Client: The target is toxin HigB-2 from Endozoicomonadaceae: MEFVEASIFTKIITQLMSDDDYRAMQEAMIAQPDIGSVIKATGGLRKFRWKLGDSGKRGGVRTIYYWQVSEETFYMLYAYTKNRQKDLTSAEKKVLSELAREFCNE

The starting nanobody, numbered sequentially along its chain, is: EVQLVESGGGLVQPGGSLRLSCAASGFLVVLYYLSWVRQAPGKGLEWVATINQDGSDTDYVDSVKGRFTISRDNAKKSLYLQMNSLRAEDTAVYYCAAGVSGEPLRGGGFDYRGQGTLVTVSS

Co-folded model of the target and the binder:
């Protein structure tokens, strides 16, 4: 299993969670690669919410990714919290789909 | 290549208005907070205003509230600052900045900054 991170994802995730929390999220994704819901009209991007550490009281981190089955690779594209952003706009979905396409075709 | 290119600066009299623009390219601009920061002659950088990704949340330094309006056009990858009721103390180089945080001068600051546009407010 390989994780490929977009540069913006890396910048965001290091601000939102510890290395230990991120490792735990990666292990959960490895155990269930299709853990997230498919985002309509994106060509298969997924999102899911990961709760941070033992704090079920904090809001979760929404993670946007693409799971490429043939390469056993997660493309980690974007992340956000509810208090920064409620949901992705159509423009954001389009940009993330284009980013995923570029990563997968490299 | 990442580029942030400011324009619209110039000389204006007190009480006047200017509209600054910033054209962004070479990165996924719609996913970023965008900010204006300024540097007056002989002073450090001062944060002016920030706008979130879809424009639904804006924030301003107290000294410009009610006079300045930040906006963005994601289709044009552009950021704007409408400056009204300009005062001499608004004289500065204004920079467009992009980051993943709404606090571009703290916690690692901004990821990208332009070269700036000069605004001079003088009689």
């Amino acid at each position: 299993m390989e994780f490929v991170e977009a540069s913006i994802f890396t910048k965001i995730i290091t601000q939102l969670m510890s290395d230990d929390d991120y490792r735990a999220m990666q292990e959960a994704m490895i155990a269930q690669p299709d853990i997230g819901s498919v985002i309509k009209a994106t060509g298969g991007l997924r999102k899911f919410r990961w709760k941070l550490g033992d704090s079920g009281k904090r809001g979760g981190v929404r993670t946007i990714y693409y799971w490429q089955v043939s390469e056993e690779t997660f493309y980690m594209l974007y992340a956000y919290t509810k208090n920064r952003q409620k949901d992705l706009t159509s423009a954001e979905k389009k940009v993330l789909s284009e980013l995923a396409r570029e990563f997968c075709n490299e | 290549e990442v580029q942030l290119v400011e324009s619209g600066g110039g000389l204006v009299q007190p009480g006047g208005s200017l509209r600054l623009s910033c054209a962004a390219s070479g990165f996924l601009v719609v996913l970023y907070y965008l900010s204006w920061v300024r540097q007056a002659p002989g002073k450090g950088l001062e944060w002016v205003a920030t706008i979130n990704q879809d424009g639904s949340d804006t924030d301003y330094v107290d000294s410009v509230k009610g006079r300045f309006t930040i906006s963005r056009d994601n289709a044009k990858k552009s950021l704007y600052l409408q400056m009204n009721s300009l005062r001499a103390e608004d004289t500065a180089v204004y920079y467009c900045a992009a980051g993943v945080s709404g606090e571009p001068l703290r916690g690692g600051g901004f990821d990208y900054r332009g070269q700036g546009t000069l605004v001079t407010v003088s009689s």

Consultant: All structures and binding changes discussed here are computational predictions, not observations.

Client: The first step is Y33D in CDR1, where the binder's Tyr33 grazes target Arg84. What happens?

Consultant: Predicted binding is far weaker, and no reliable pose emerges. Aspartate could in principle pair with arginine, but opposite charges are apparently not enough in this design.

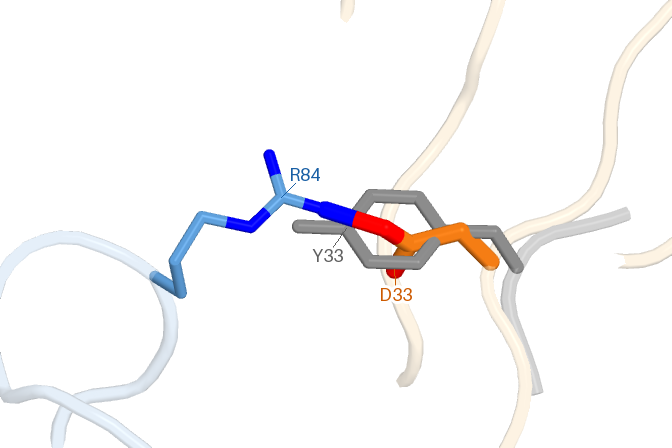
Y33D beside target Arg84, with the old side chain gray, the new one orange and the target's residues blue. The close-ups each come from a single predicted structure, whose polar contacts are dashed; a bond that most other predictions lack is treated as absent in the text.

Client: What about F27W/L28I in CDR1? Phe27 has no steady contact, while Leu28 rests against target Val95 and Leu99.

Consultant: This is a better predicted binder and becomes the working design. Trp27 brushes Val95, and Ile28 keeps Val95 but leaves Leu99. Binder Gln53 and Tyr112 lose their hydrogen bonds to target Tyr78 and Lys11, so the contacts don't explain the gain.

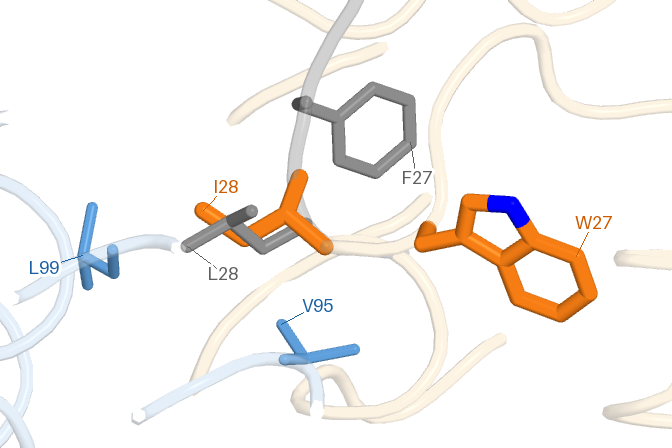
F27W/L28I with target Val95 and Leu99.

Client: And V30N? In CDR1, Val30 now lies against target Glu92 and Val95.

Consultant: That swap is expected to hurt. Asn30 only skims both residues, probably because a polar amide suits this helix surface less than a branched hydrocarbon does.

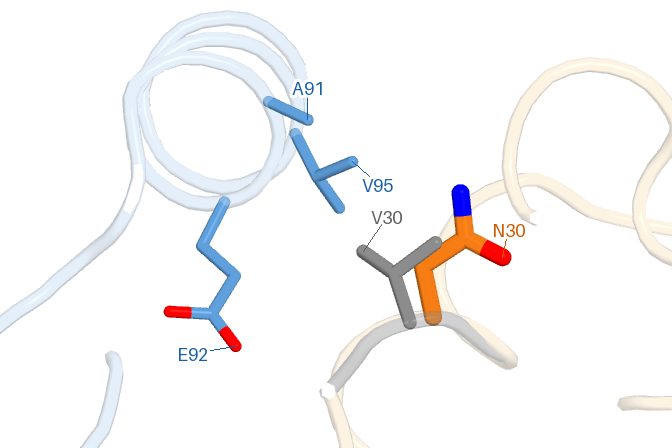
V30N with target Ala91, Glu92 and Val95.

Client: G108L changes a CDR3 glycine with no stable target contact. Does it matter?

Consultant: It is predicted to be harmless, but offers no gain and isn't kept. Leu108 finds no lasting partner either, which may be why, although binder Gln53 regains its hydrogen bond to target Tyr78.

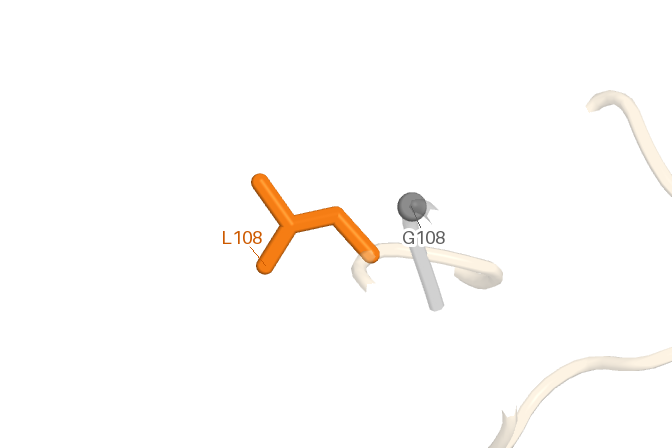
G108L, with no target residue near enough to draw.

Client: Next is W27F/G102R. Trp27 lightly touches target Val95, and Gly102 in CDR3 has no steady partner.

Consultant: The variant is expected to be a much weaker binder. It has no dependable pose, and this step alone cannot separate the smaller ring from the added charge.

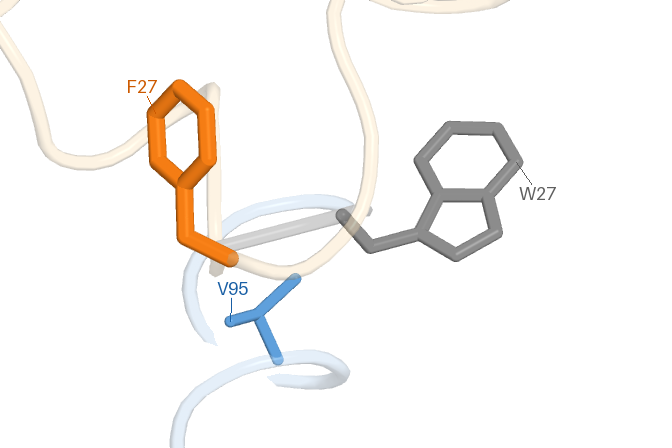
W27F laid onto the earlier design's pose, with target Val95.

Client: How about I28P/S101I? Ile28 sits against target Val95, and Ser101 in CDR3 grazes target Gln15.

Consultant: Predicted binding is far weaker, without a trustworthy pose. Proline may distort CDR1, or isoleucine may fit badly where a small polar residue was.

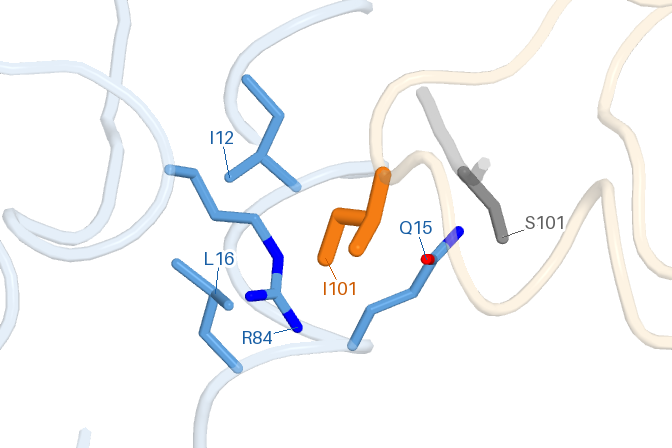
S101I with target Ile12, Gln15, Leu16 and Arg84.

Client: And I28L/G102R, changing that same Ile28 on target Val95 and the partnerless Gly102?

Consultant: Predicted binding is about the same, so the working design stays. Leu28 only brushes Val95, Arg102 makes no steady contact, and binder Leu31 loses its backbone hydrogen bond to target Tyr78. Arginine seems tolerable here, casting suspicion on W27F in the earlier pair.

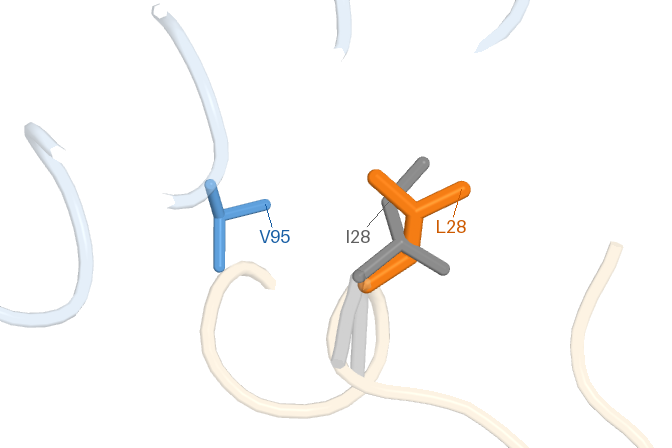
I28L with target Val95.

Client: What does Y33D/P104S do? Tyr33 now leans on target Arg84, while Pro104 in CDR3 touches nothing consistently.

Consultant: The pair is expected to help and joins the working design. Asp33 forms a salt bridge with Arg84, and binder Ser104 and Ser101 both hydrogen-bond to target Gln15. The binder's Leu31 backbone switches its hydrogen bond from target Tyr78 to Arg84, and its Gln53 bonds to target Gln85, though its Asp111 loses a salt bridge to target Lys11.

Y33D alone is predicted to be very harmful in the starting design, so its value apparently depends on Ser104, the earlier CDR1 swaps, or both.

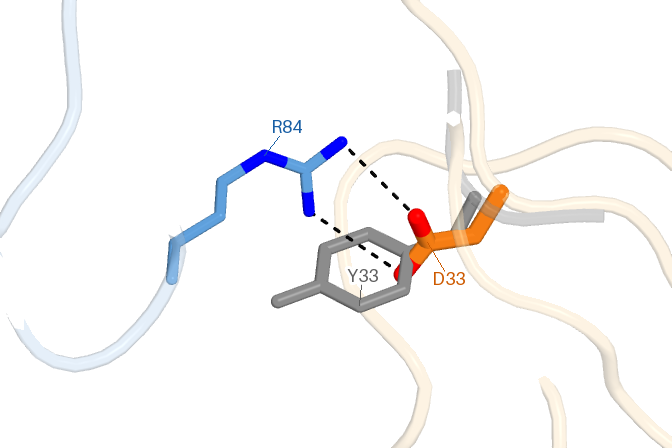
Y33D with target Arg84.

Client: Then W27F/V100L? Trp27 still skims target Val95. In CDR3, Val100 nestles against target Lys11 and Ile12, its backbone hydrogen-bonded to Arg84.

Consultant: This is a far poorer predicted binder, with no convincing pose. Leucine might crowd the helix where valine fits, but W27F could account for the loss.

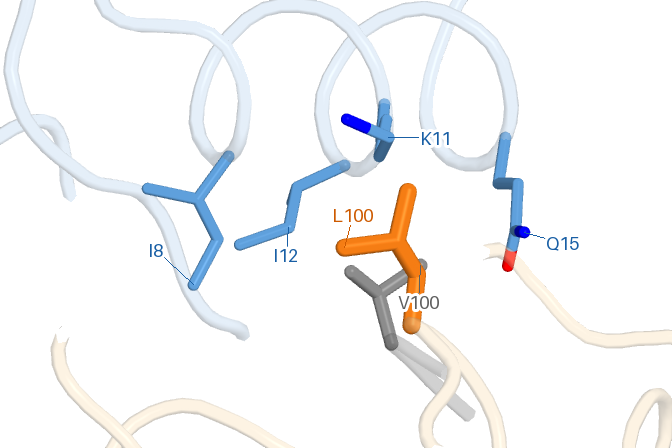
V100L laid onto the earlier design's pose, with target Ile8, Lys11, Ile12 and Gln15.

Client: What of L31H/D33W? Leu31 in CDR1 contacts target Ile8, Tyr78, Glu92, Val95 and Leu96. Its backbone and Asp33 both engage target Arg84.

Consultant: These swaps are predicted to be very harmful, and no reliable pose remains. Histidine brings polarity to a largely hydrophobic patch, and tryptophan cannot form the salt bridge. Either could be responsible.

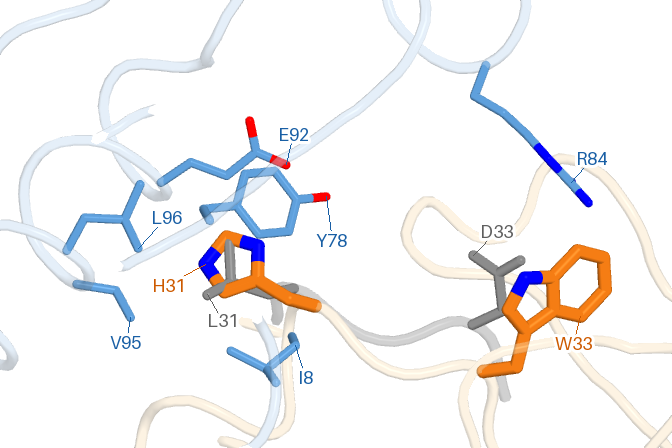
L31H/D33W with target Ile8, Tyr78, Arg84, Glu92, Val95 and Leu96.

Client: And W27F by itself, given Trp27's light touch on target Val95?

Consultant: Predicted binding is much weaker, and the binder cannot be placed with confidence. This swap could therefore explain the losses in both earlier pairs containing it. So faint a contact doesn't account for the effect; perhaps the larger ring supports the shape of CDR1 in this design.

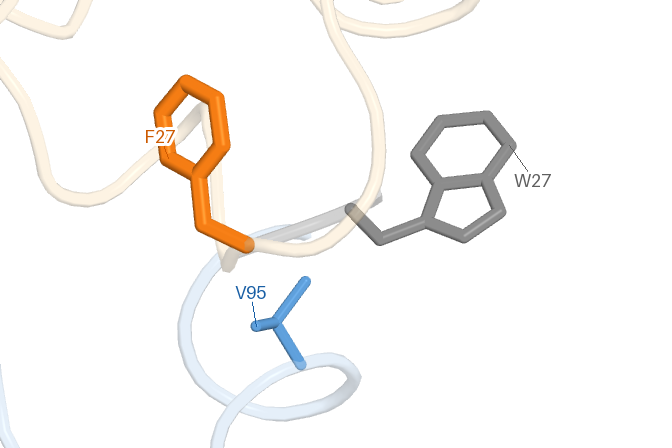
W27F alone, overlaid on the earlier design's pose, with target Val95.

Client: How does V30I fare? Val30 currently rests on target Val95.

Consultant: The variant is expected to be a stronger binder and becomes the working design. Ile30 reaches target Ala91 and Glu92 as well as Val95, although binder Tyr112 loses a hydrogen bond to target Lys11. The extra carbon probably covers more of the helix while keeping the nonpolar character that asparagine lacks.

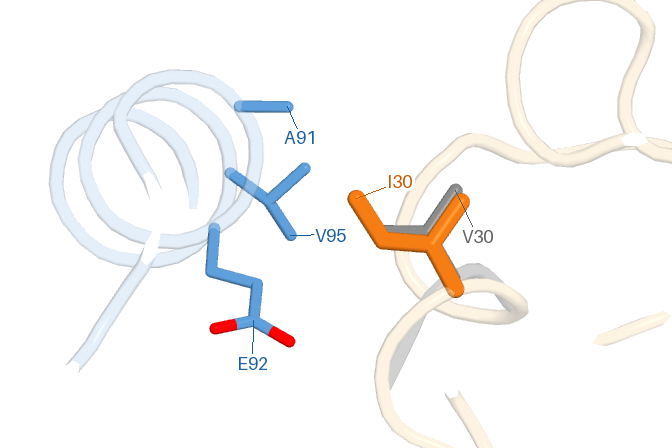
V30I with target Ala91, Glu92 and Val95.

Client: What about L31N? Leu31 now sits among target Ile8, Tyr78, Glu92 and Leu96, with its backbone bonded to Arg84.

Consultant: It is expected to hurt badly, leaving no credible pose. Asparagine is close to leucine in size and could offer the same backbone bond, so the hydrophobic side chain is probably what matters.

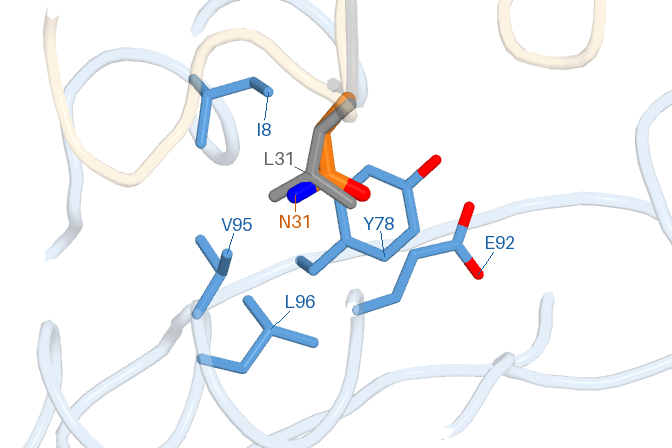
L31N laid onto the earlier design's pose, with target Ile8, Tyr78, Glu92, Val95 and Leu96.

Client: Next comes I30F/Y32K. Ile30 covers target Ala91, Glu92 and Val95, and Tyr32, also in CDR1, lies against target Ile8.

Consultant: That is a much poorer predicted binder, lacking a dependable pose. Phenylalanine may be too bulky, or charged lysine may be a poor neighbor for Ile8.

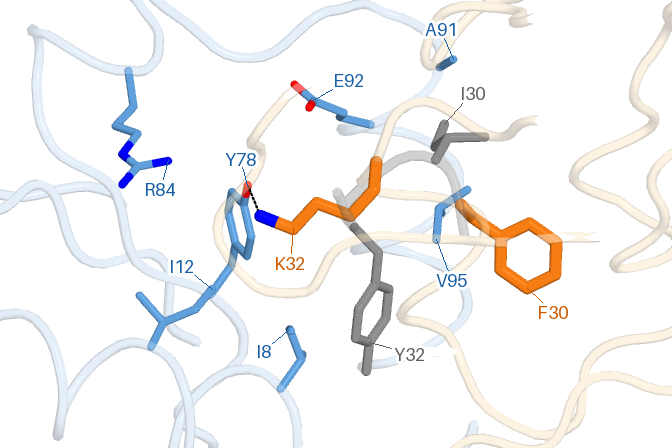
I30F/Y32K with target Ile8, Ile12, Tyr78, Arg84, Ala91, Glu92 and Val95.

Client: And Y32F/D111Y? Tyr32 touches target Ile8, while Asp111 in CDR3 rests against target Lys11.

Consultant: Predicted binding is far weaker, and the pose is uncertain. The binder gives up both a hydroxyl and a negative charge beside the lysine, and either loss might matter.

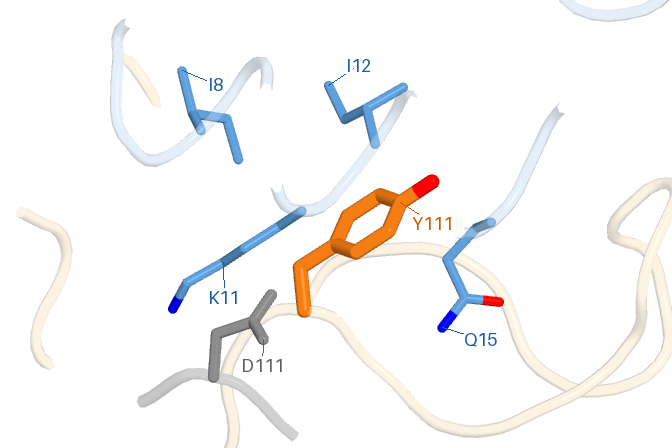
D111Y with target Ile8, Lys11, Ile12 and Gln15.

Client: What happens with L31I/D111Q? Leu31 occupies the patch around target Ile8, Tyr78 and Leu96, and Asp111 meets target Lys11.

Consultant: The pair is predicted to be very harmful, with no reliable pose. Isoleucine branches nearer the backbone and may fit the patch poorly, but the aspartate's charge also disappears, so the cause stays open.

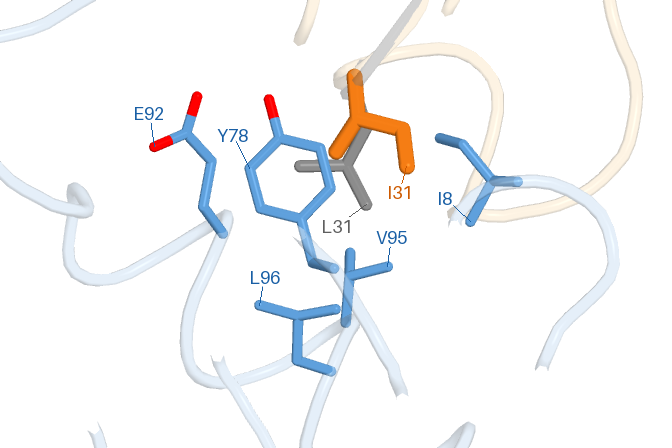
L31I laid onto the earlier design's pose, with target Ile8, Tyr78, Glu92, Val95 and Leu96.

Client: How about Y32Q alone, replacing the ring that lies on target Ile8?

Consultant: This is expected to be a far weaker binder. No pose is convincing, plausibly because a flexible amide cannot replace the broad aromatic surface against Ile8.

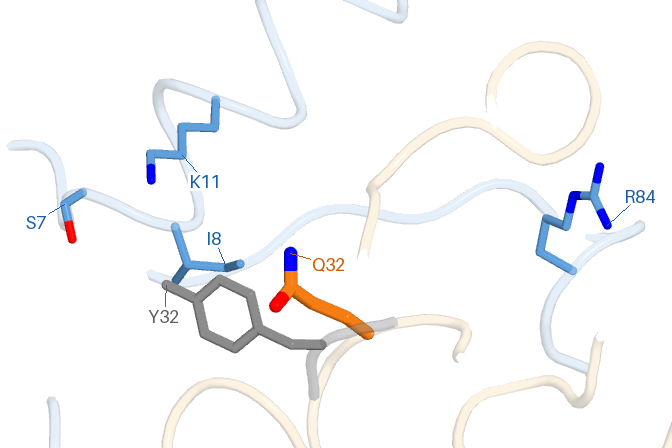
Y32Q with target Ser7, Ile8, Lys11 and Arg84.

Client: And I30V/Y32L? Ile30 spans target Ala91, Glu92 and Val95, with Tyr32 on target Ile8.

Consultant: Predicted binding is much weaker. Val30 holds only Val95, and binder Ser104 loses its hydrogen bond to target Gln15, even though Leu32 and now binder Ile28 contact Ile8. Undoing V30I probably contributes, and leucine may be an inadequate substitute for the ring.

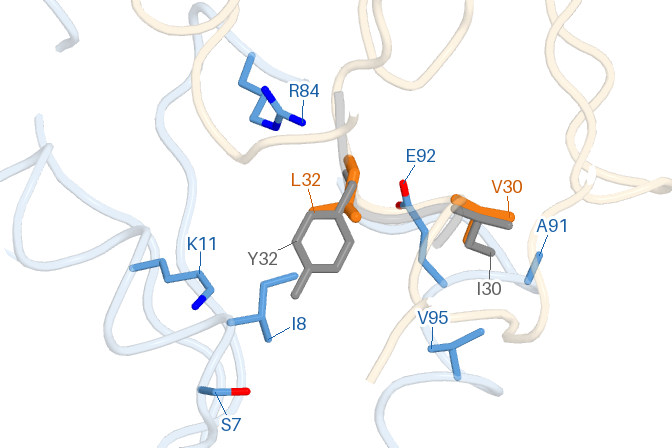
I30V/Y32L with target Ser7, Ile8, Lys11, Arg84, Ala91, Glu92 and Val95.

Client: Which design comes out best overall?

Consultant: The one carrying F27W/L28I/V30I/Y33D/P104S, a far better predicted binder than the start, with a confidently modelled interface: EVQLVESGGGLVQPGGSLRLSCAASGWIVILYDLSWVRQAPGKGLEWVATINQDGSDTDYVDSVKGRFTISRDNAKKSLYLQMNSLRAEDTAVYYCAAGVSGESLRGGGFDYRGQGTLVTVSS

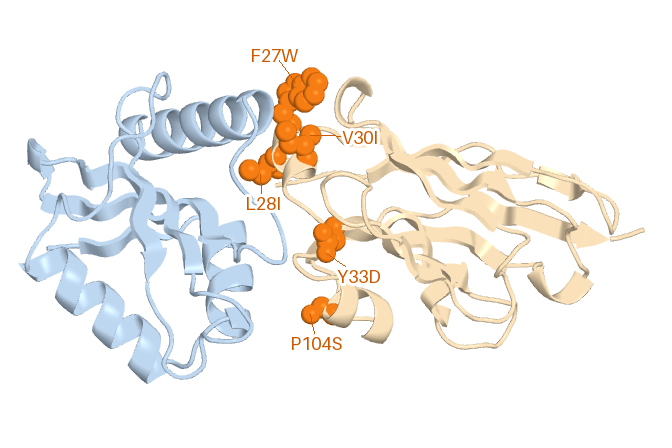
The whole final complex, with the target pale blue, the binder pale orange and side chains that differ from the start as orange spheres.

Client: So what does this target want from a binder?

Consultant: The predictions favor a hydrophobic CDR1 surface against the target's helices: Leu31 among target Ile8, Tyr78, Glu92 and Leu96, Ile30 along target Ala91, Glu92 and Val95, and Tyr32 on target Ile8. They also favor tryptophan at binder position 27 despite its slight contact, while position 28 seems to accept isoleucine or leucine.

Around that core they favor polar partners, with Asp33 for target Arg84 together with Ser104 for target Gln15, supported by binder Ser101 and Gln53. Binder Val100 and Asp111 cover target Lys11 and seem worth keeping, though neither is changed alone.

They disfavor polar amides at binder positions 30, 31 and 32, phenylalanine at 27, and Asp33 without its accompanying swaps. Larger side chains at 102 and 108, which make no steady target contact, show no predicted benefit.